# Design review: a nanobody against a 4Fe-4S ferredoxin-type protein

## The starting design and how it sits

The starting design is a 115-residue nanobody (VHH) directed at a 4Fe-4S ferredoxin-type domain-containing protein from Eubacteriales. The target sequence may cover just one domain of that protein. Nothing here has been assayed, and every structure and effect on binding is a model's prediction.

Target: MQDYIFATITGQVVFDYERCRQCEGKPCVASCPAGVLKLEGDVPVLAMDAEQVRKGKCTECLACELECHFQGAGGLKIELPIPGLDALMGVK

Starting design: QVQLQESGGGLVQAGGSLRLSCAVSGIHGHPNLDYWYRQAPGKQRELVAIINSNGHAPYADSAKGRFTISRDNTKNTVYLQMDNLKPEDTAVYYCNAYWNHLHYWGQGTQVTVSS

A model of the two together, with the target as the first chain:
């Protein structure tokens, strides 16, 4: 189930909040070099205006998804126009 | 002008190693992502590895345990260390950089693995 989605300049970030609530460390938040995420209660949310993120504040570097995948509960996915990215990340 | 220059390809026997390099010039700072594709004759292009500015590096299943992507931020250079090479690894390897919302491709370097 998609609970939260925000646009980036070429793609989007999608959260499954049921998984995020099970994530103890929320490593996605600290991993973002641009600081676009914060915790609101037990889930990640935008720390800034969604329009700034859509216009490029998110650098699309995959750090939050990779930390979520390897250190978290897997509730975050980034969708970018890079052929083969889903297969590389192990998303089916 | 952004330029990617690949090097390190060539002919190698199965079981051997090669190190590909990709020098990125014409940018400010570092790319958001660097990655390698490969394309064998008659096959679709395959994404082999990505590295981000924090050093996270996922790999395709075909490359795990044998290939290592790394980067030297002082030189804006990305490397693909390829060990235990197999004939199935024969392909043109393309380095790629994502910077300033655009993707840039190198011209490709041929890797040929003989049995």
């Amino acid at each position: 189930m998609q609970d939260y989605i925000f646009a980036t300049i070429t793609g989007q970030v999608v959260f499954d909040y049921e998984r995020c609530r099970q994530c103890e460390g929320k490593p996605c938040v600290a991993s973002c070099p641009a600081g676009v995420l914060k915790l609101e209660g037990d889930v990640p949310v935008l720390a800034m205006d969604a329009e700034q993120v859509r216009k490029g504040k998110c650098t699309e570097c995959l750090a939050c998804e990779l930390e979520c995948h390897f250190q978290g509960a897997g509730g975050l996915k980034i969708e970018l126009p890079i052929p083969g990215l889903d297969a590389l990340m192990g998303v089916k | 002008q952004v330029q990617l220059q690949e090097s390190g390809g060539g002919l190698v026997q199965a079981g051997g190693s090669l190190r590909l390099s990709c020098a990125v010039s014409g940018i400010h700072g570092h790319p958001n992502l660097d990655y390698w594709y490969r394309q064998a004759p008659g096959k679709q292009r395959e994404l082999v590895a990505i590295i981000n500015s924090n050093g996270h590096a996922p790999y395709a299943d075909s490359a795990k345990g044998r290939f290592t992507i790394s980067r030297d931020n002082t030189k804006n250079t990305v490397y693909l260390q390829m060990d235990n090479l197999k004939p199935e690894d024969t392909a043109v390897y393309y380095c790629n950089a994502y910077w300033n919302h655009l993707h840039y491709w190198g011209q490709g370097t041929q890797v040929t693995v003989s049995s």

Numbering runs sequentially along each chain and follows no antibody scheme.

In the binder's CDR1, Asn32 hydrogen-bonds to the backbone of target Thr59, and Leu33 rests on target Cys61 and Leu62. In CDR2, Asn52 bonds to the backbone of target Cys61, Ile50 touches target Leu62 and Leu88, and His56 and Pro58 lie against the helices bearing target Leu66 and Leu88.

CDR3 sets Tyr98, His101 and His103 against target Glu60, Ile9 and Ile82, respectively. In the framework, Tyr37 bonds to the backbone of target Pro83, and Leu47 meets target Gly84 and Leu88.

Each variant is built on, and compared with, the best design so far, called the template. All mutations are in the binder.

## CDR3 and the turn of CDR2

The first variant pairs Y98A with H101L in CDR3. Tyr98 both hydrogen-bonds to and leans on target Glu60, while His101 touches target Ile9. Against the target, the variant is predicted to perform worse than the template, which stays.

Leu101 reaches target Ile9, Gly56 and Thr59, but Ala98 makes no lasting contact. Several contacts shift elsewhere, and binder Asn32 loses its backbone bond. Removing the tyrosine is a plausible cause, though neither mutation is tested alone.

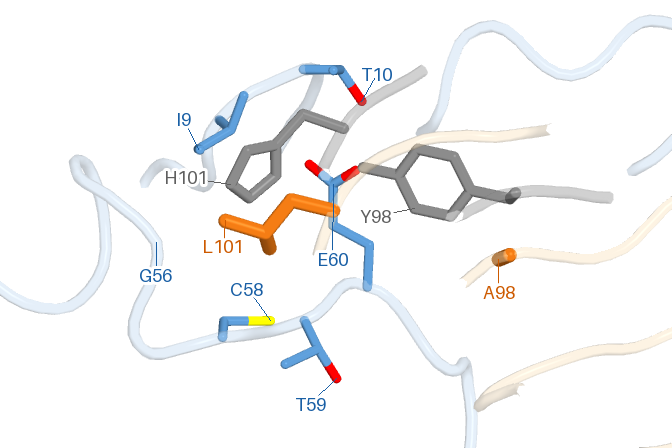
Y98A and H101L near target Ile9, Thr59 and Glu60, with old side chains in gray, new ones in orange and target residues in blue. Dashes in these pictures mark polar contacts in a single prediction; the discussion ignores those that don't recur across predictions.

N54L in CDR2 comes together with H103F in CDR3. Asn54 only grazes target Ser31 and Ala63, and His103 lies on target Ile82. Checked in silico, the pair looks like an upgrade, and it becomes the template.

Leu54 settles on target Pro33, and Phe103 covers target Thr10, Pro81 and Ile82. Binder Asn52 and Tyr98 also gain packing. Both mutations put nonpolar side chains against largely nonpolar surface, which probably helps, but their shares cannot be separated.

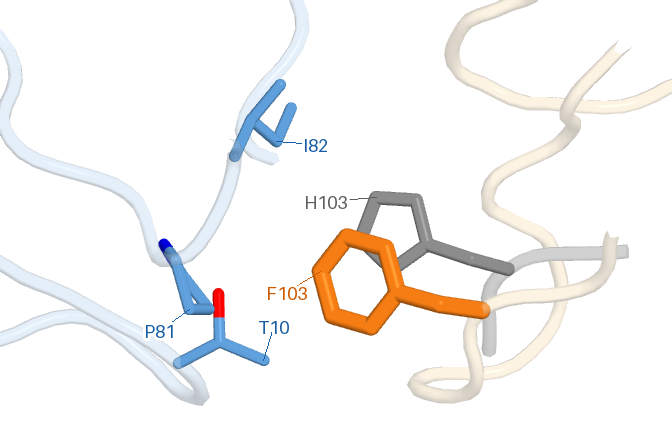
H103F beside target Thr10, Pro81 and Ile82.

## CDR2 and the target surface beneath it

H56R replaces a histidine that lies against target Ala63 and Leu66 and hydrogen-bonds to target Glu67. The predicted verdict is neutral, so His56 stays.

Arg56 forms a salt bridge with target Glu67 and touches target Leu66 and Phe70, while binder Leu54 loses its contact with target Pro33 and other packing shifts. The charge pair may simply substitute for a polar interaction that histidine already supplies.

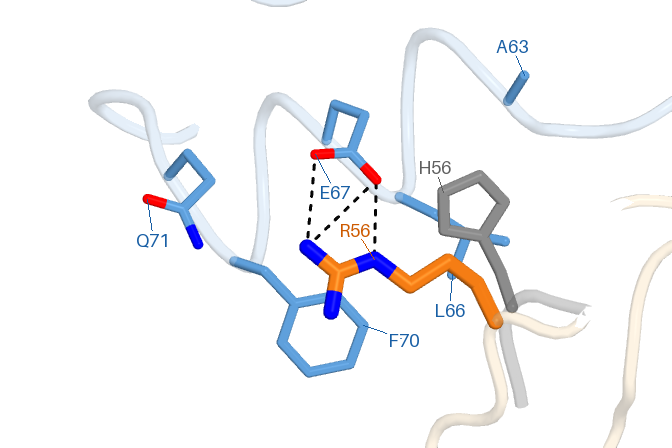
H56R among target Ala63, Leu66, Glu67 and Phe70.

P58M changes the CDR2 proline that sits on target Leu66, Leu88 and Met89. The variant is predicted to outperform the template, and Met58 is carried forward.

Methionine keeps those partners and adds target His69 and Phe70. Its long, flexible, nonpolar side chain appears to fill space between the two helices that proline's compact ring cannot reach.

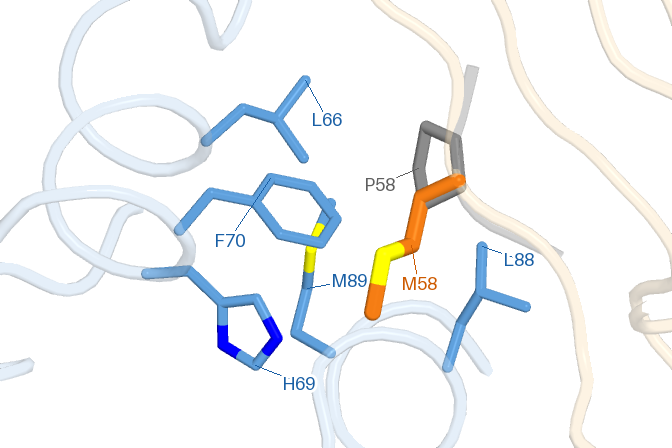
P58M with target Leu66, His69, Phe70, Leu88 and Met89.

Y59F removes the hydroxyl from the neighboring tyrosine, which only brushes target Leu88. In silico it looks like an upgrade, and Phe59 joins the template.

The phenylalanine is just as marginal a contact for target Leu88, so the interface does not explain the gain.

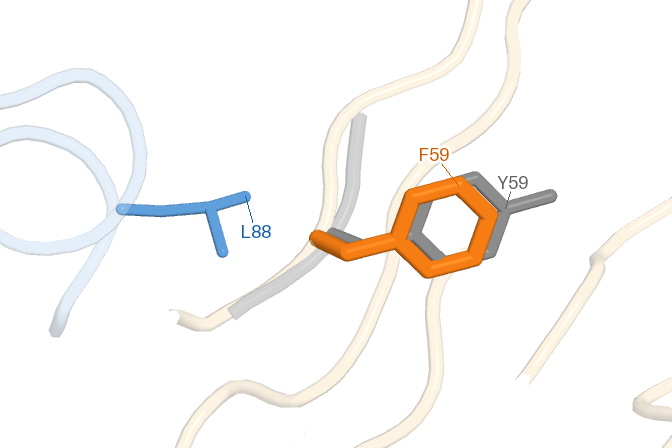
Y59F near target Leu88.

N52L alters the CDR2 asparagine that nestles against target Cys61 and hydrogen-bonds to its backbone. The computed verdict is a large loss, and Asn52 stays.

The model cannot place this variant on the target with confidence, leaving no new contacts to interpret. Leucine is similar in size but has no side-chain donor or acceptor, so the backbone bond is probably an important anchor.

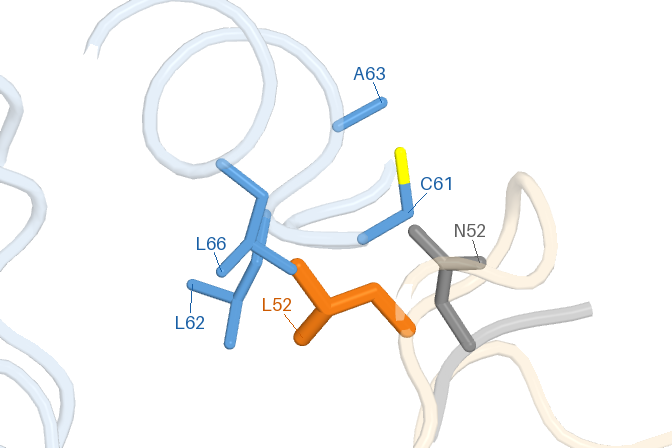
N52L laid onto the template's pose, beside target Cys61, Leu62, Ala63 and Leu66.

## CDR3 at the Pro81 loop

F103L swaps out the ring that spans target Thr10, Pro81 and Ile82. The variant is expected to do worse than the template, so Phe103 remains.

Leu103 makes only glancing contact with target Pro81 and Ile82, and binder Tyr98 trades its packing on target Thr10 for a hydrogen bond. Hydrophobicity alone seems insufficient here, and the patch probably needs the reach of a broad ring.

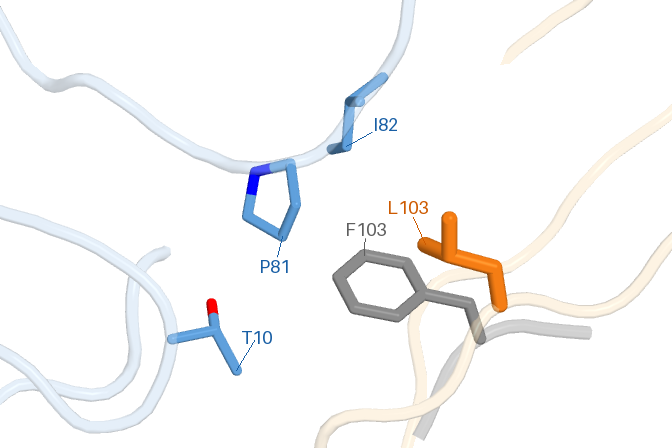
F103L next to target Thr10, Pro81 and Ile82.

## CDR1 and CDR2 across the hydrophobic face

L33N in CDR1 is combined with M58V in CDR2. Leu33 rests on target Cys61 and Leu62, and Met58 bridges target Leu66, His69, Phe70, Leu88 and Met89. Modelled together, they look like a severe downgrade, and neither is kept.

No reliable binding pose emerges. Asparagine brings a polar amide to a nonpolar contact, and valine is much shorter than methionine, so either or both could be responsible.

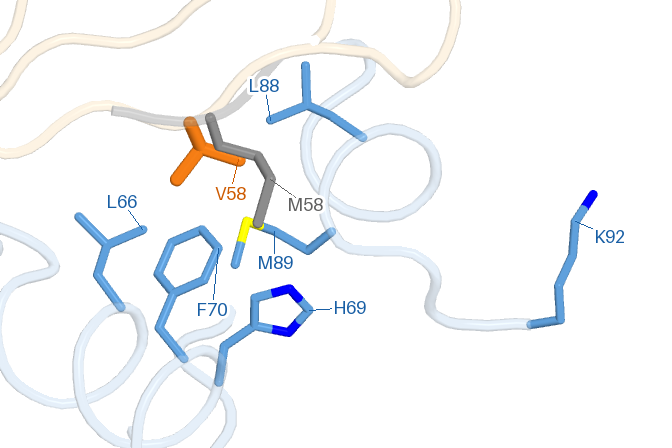
M58V facing target Leu66, His69, Phe70, Leu88 and Met89.

Another variant joins H56R to M58P. His56 contacts target Ala63, Leu66 and Glu67, hydrogen-bonding to the last, while Met58 spans the two helices. The predicted verdict is a heavy loss, leaving the template unchanged.

Arg56 makes its salt bridge with target Glu67 but no longer packs on the helix, and Pro58 falls short of target His69 and Phe70. Since H56R alone is neutral on an earlier template, suspicion falls on the proline.

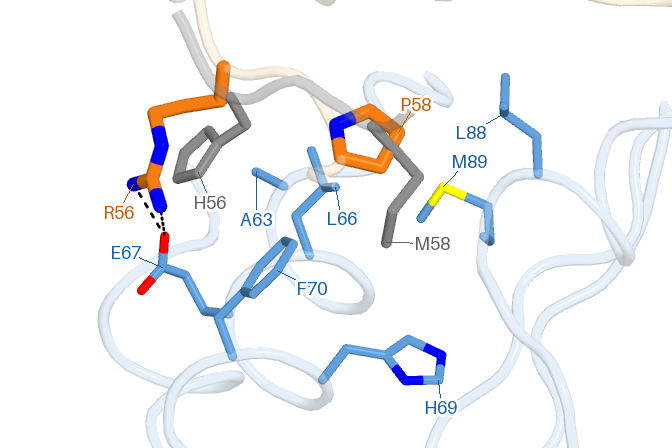
H56R and M58P along target Leu66, Glu67, His69, Phe70, Leu88 and Met89.

Y35D changes a CDR1 tyrosine that, in the template, lies against target Ile82. The variant is predicted to perform far worse, and Tyr35 stays.

Asp35 finds no stable partner. Binder Leu47 also loses target Leu85, and binder Tyr98 stops packing on target Thr10. A short, charged side chain probably suits this hydrophobic spot poorly, and the tyrosine may also support its neighbors.

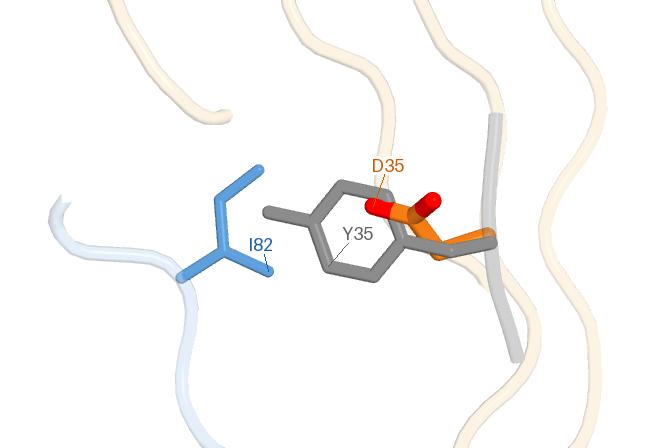
Y35D beside target Ile82.

L33F enlarges the CDR1 leucine that sits on target Cys61 and Leu62. Checked in silico, it looks like a major downgrade and is dropped.

Phe33 keeps both partners and adds target Leu80 and Ile82, yet binder Asn52 and Leu54 lose their packing on target Cys61 and Pro33. The ring may be too bulky, gaining its own contacts at the expense of CDR2's fit.

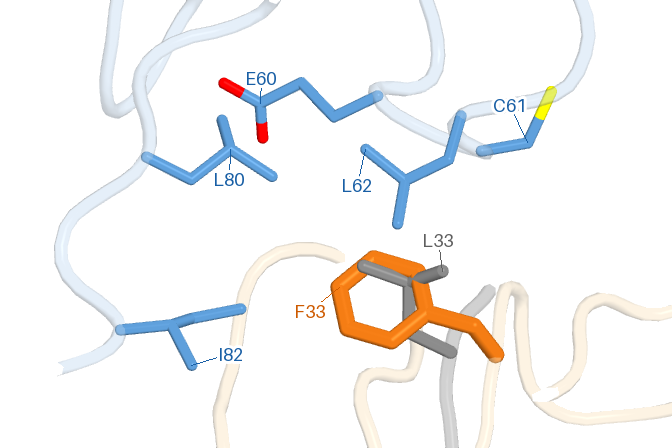
L33F among target Cys61, Leu62, Leu80 and Ile82.

M58P, now alone, restores proline where methionine touches target Leu66, His69, Phe70, Leu88 and Met89. The computed verdict is a large loss, so Met58 stays.

Pro58 holds only target Leu66 and Met89, and binder Leu54 leaves target Pro33. The reversion is thus enough to produce a large drop without H56R, supporting the inference that this position needs reach.

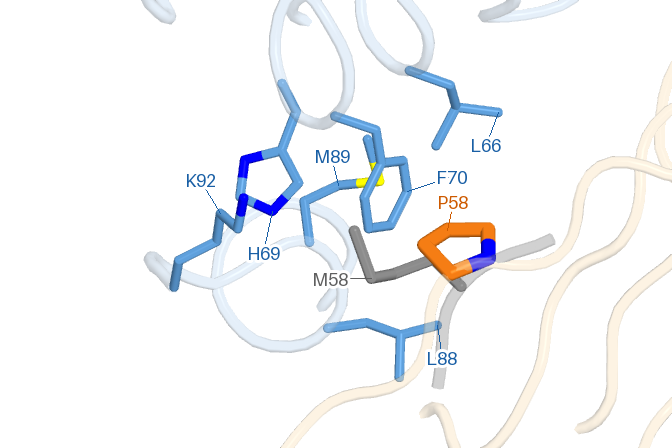
M58P with target Leu66, His69, Phe70, Leu88 and Met89.

I50W puts tryptophan in place of a CDR2 isoleucine whose partner in the template is target Leu88. Against the target, the variant is predicted to fare much worse, and Ile50 is retained.

Trp50 touches target Leu62, Leu66, Leu88 and Met89, so the contacts alone do not account for the loss. One possibility is that the rigid indole crowds an already well-filled space.

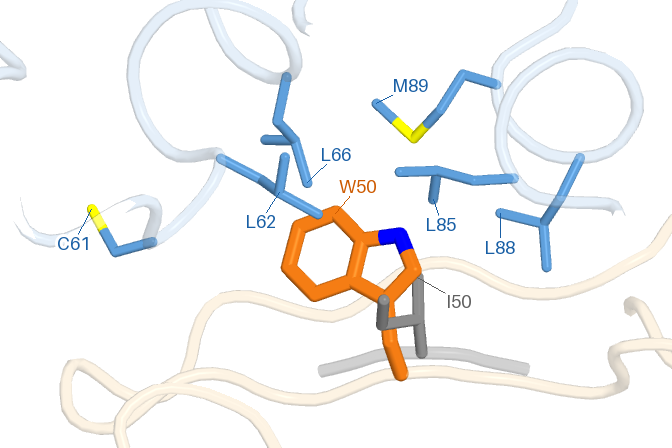
I50W among target Leu62, Leu66, Leu88 and Met89.

## The rings and side chains around target Ile82

Y35F takes the hydroxyl off the CDR1 tyrosine resting on target Ile82. In silico it looks like a steep downgrade, and the template keeps Tyr35.

Phe35 still touches target Ile82, but binder Leu47 loses target Leu85, and binder Tyr98 loses packing on target Thr10 and Glu60 while gaining a hydrogen bond to the former. Y35D disturbs the same two neighbors. The hydroxyl has no evident bond to the target, so it may help by organizing the binder's own surface.

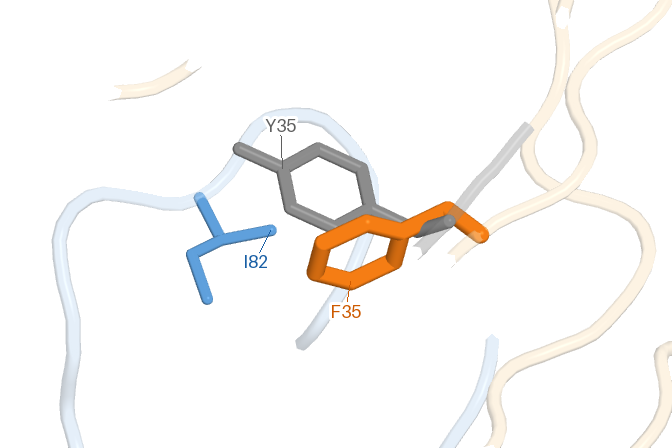
Y35F beside target Ile82.

F103Y adds a hydroxyl to the CDR3 ring covering target Thr10, Pro81 and Ile82. The predicted verdict is neutral, and Phe103 stays.

Tyr103 preserves that packing and adds a hydrogen bond to target Thr10. The bond may only repay the cost of taking the hydroxyl away from water. Together with F103L, this suggests that the large ring is what counts.

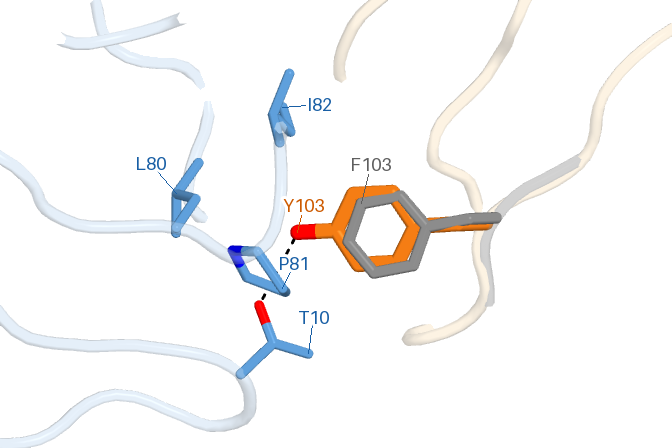
F103Y against target Thr10, Pro81 and Ile82.

L33H introduces histidine where the CDR1 leucine meets target Cys61 and Leu62. The variant is predicted to perform far worse than the template and is set aside.

His33 gives up both contacts and merely skims target Glu60, Leu80 and Ile82. Given L33F as well, the site appears to favor a moderately sized aliphatic side chain over a ring, whether polar or not.

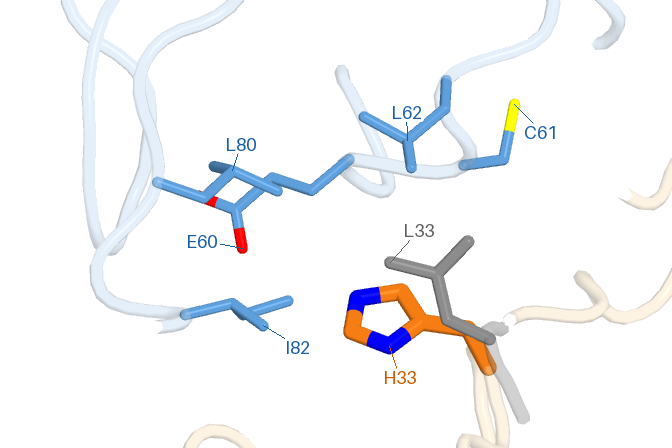
L33H near target Glu60, Cys61, Leu62, Leu80 and Ile82.

## What the target wants from a binder

The best design overall carries N54L, P58M, Y59F and H103F. It is predicted to bind far better than the starting design, with a confidently modelled interface.

Final design: QVQLQESGGGLVQAGGSLRLSCAVSGIHGHPNLDYWYRQAPGKQRELVAIINSLGHAMFADSAKGRFTISRDNTKNTVYLQMDNLKPEDTAVYYCNAYWNHLFYWGQGTQVTVSS

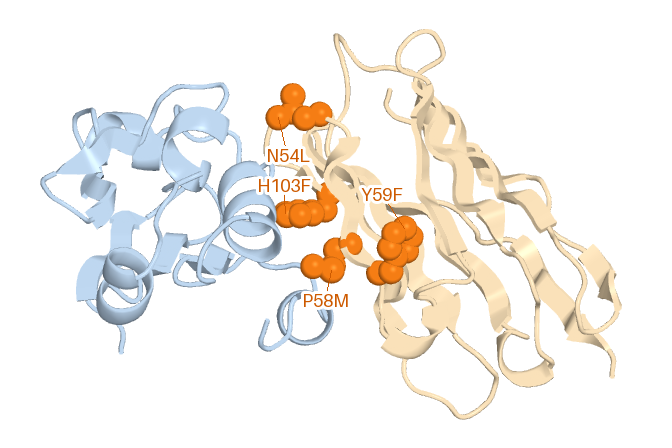
The whole final complex, with the target in pale blue, the binder in pale orange and side chains that differ from the start as orange spheres.

The predictions favor close-fitting nonpolar contacts held by a few polar anchors. Binder position 58 wants a long, flexible side chain such as methionine to bridge the helices bearing target Phe70 and Leu88. Position 103 wants phenylalanine or tyrosine over target Thr10, Pro81 and Ile82. Leu33 on target Cys61 and Leu62, Ile50 on target Leu88, Tyr35 on target Ile82 and Asn52 on the backbone of target Cys61 are best left alone.

Binder Tyr98 at target Glu60 and Leu54 at target Pro33 also look worth keeping, although each is changed only as part of a pair. Phe59 is favored for reasons the contacts do not reveal. Position 56 accepts histidine or arginine opposite target Glu67.

The predictions argue against rings at binder position 33, tryptophan at 50, proline at 58, leucine at 103, and losing the amide of Asn52 or the hydroxyl of Tyr35. Extra contacts, hydrogen bonds or salt bridges do not in themselves improve predicted binding to this target.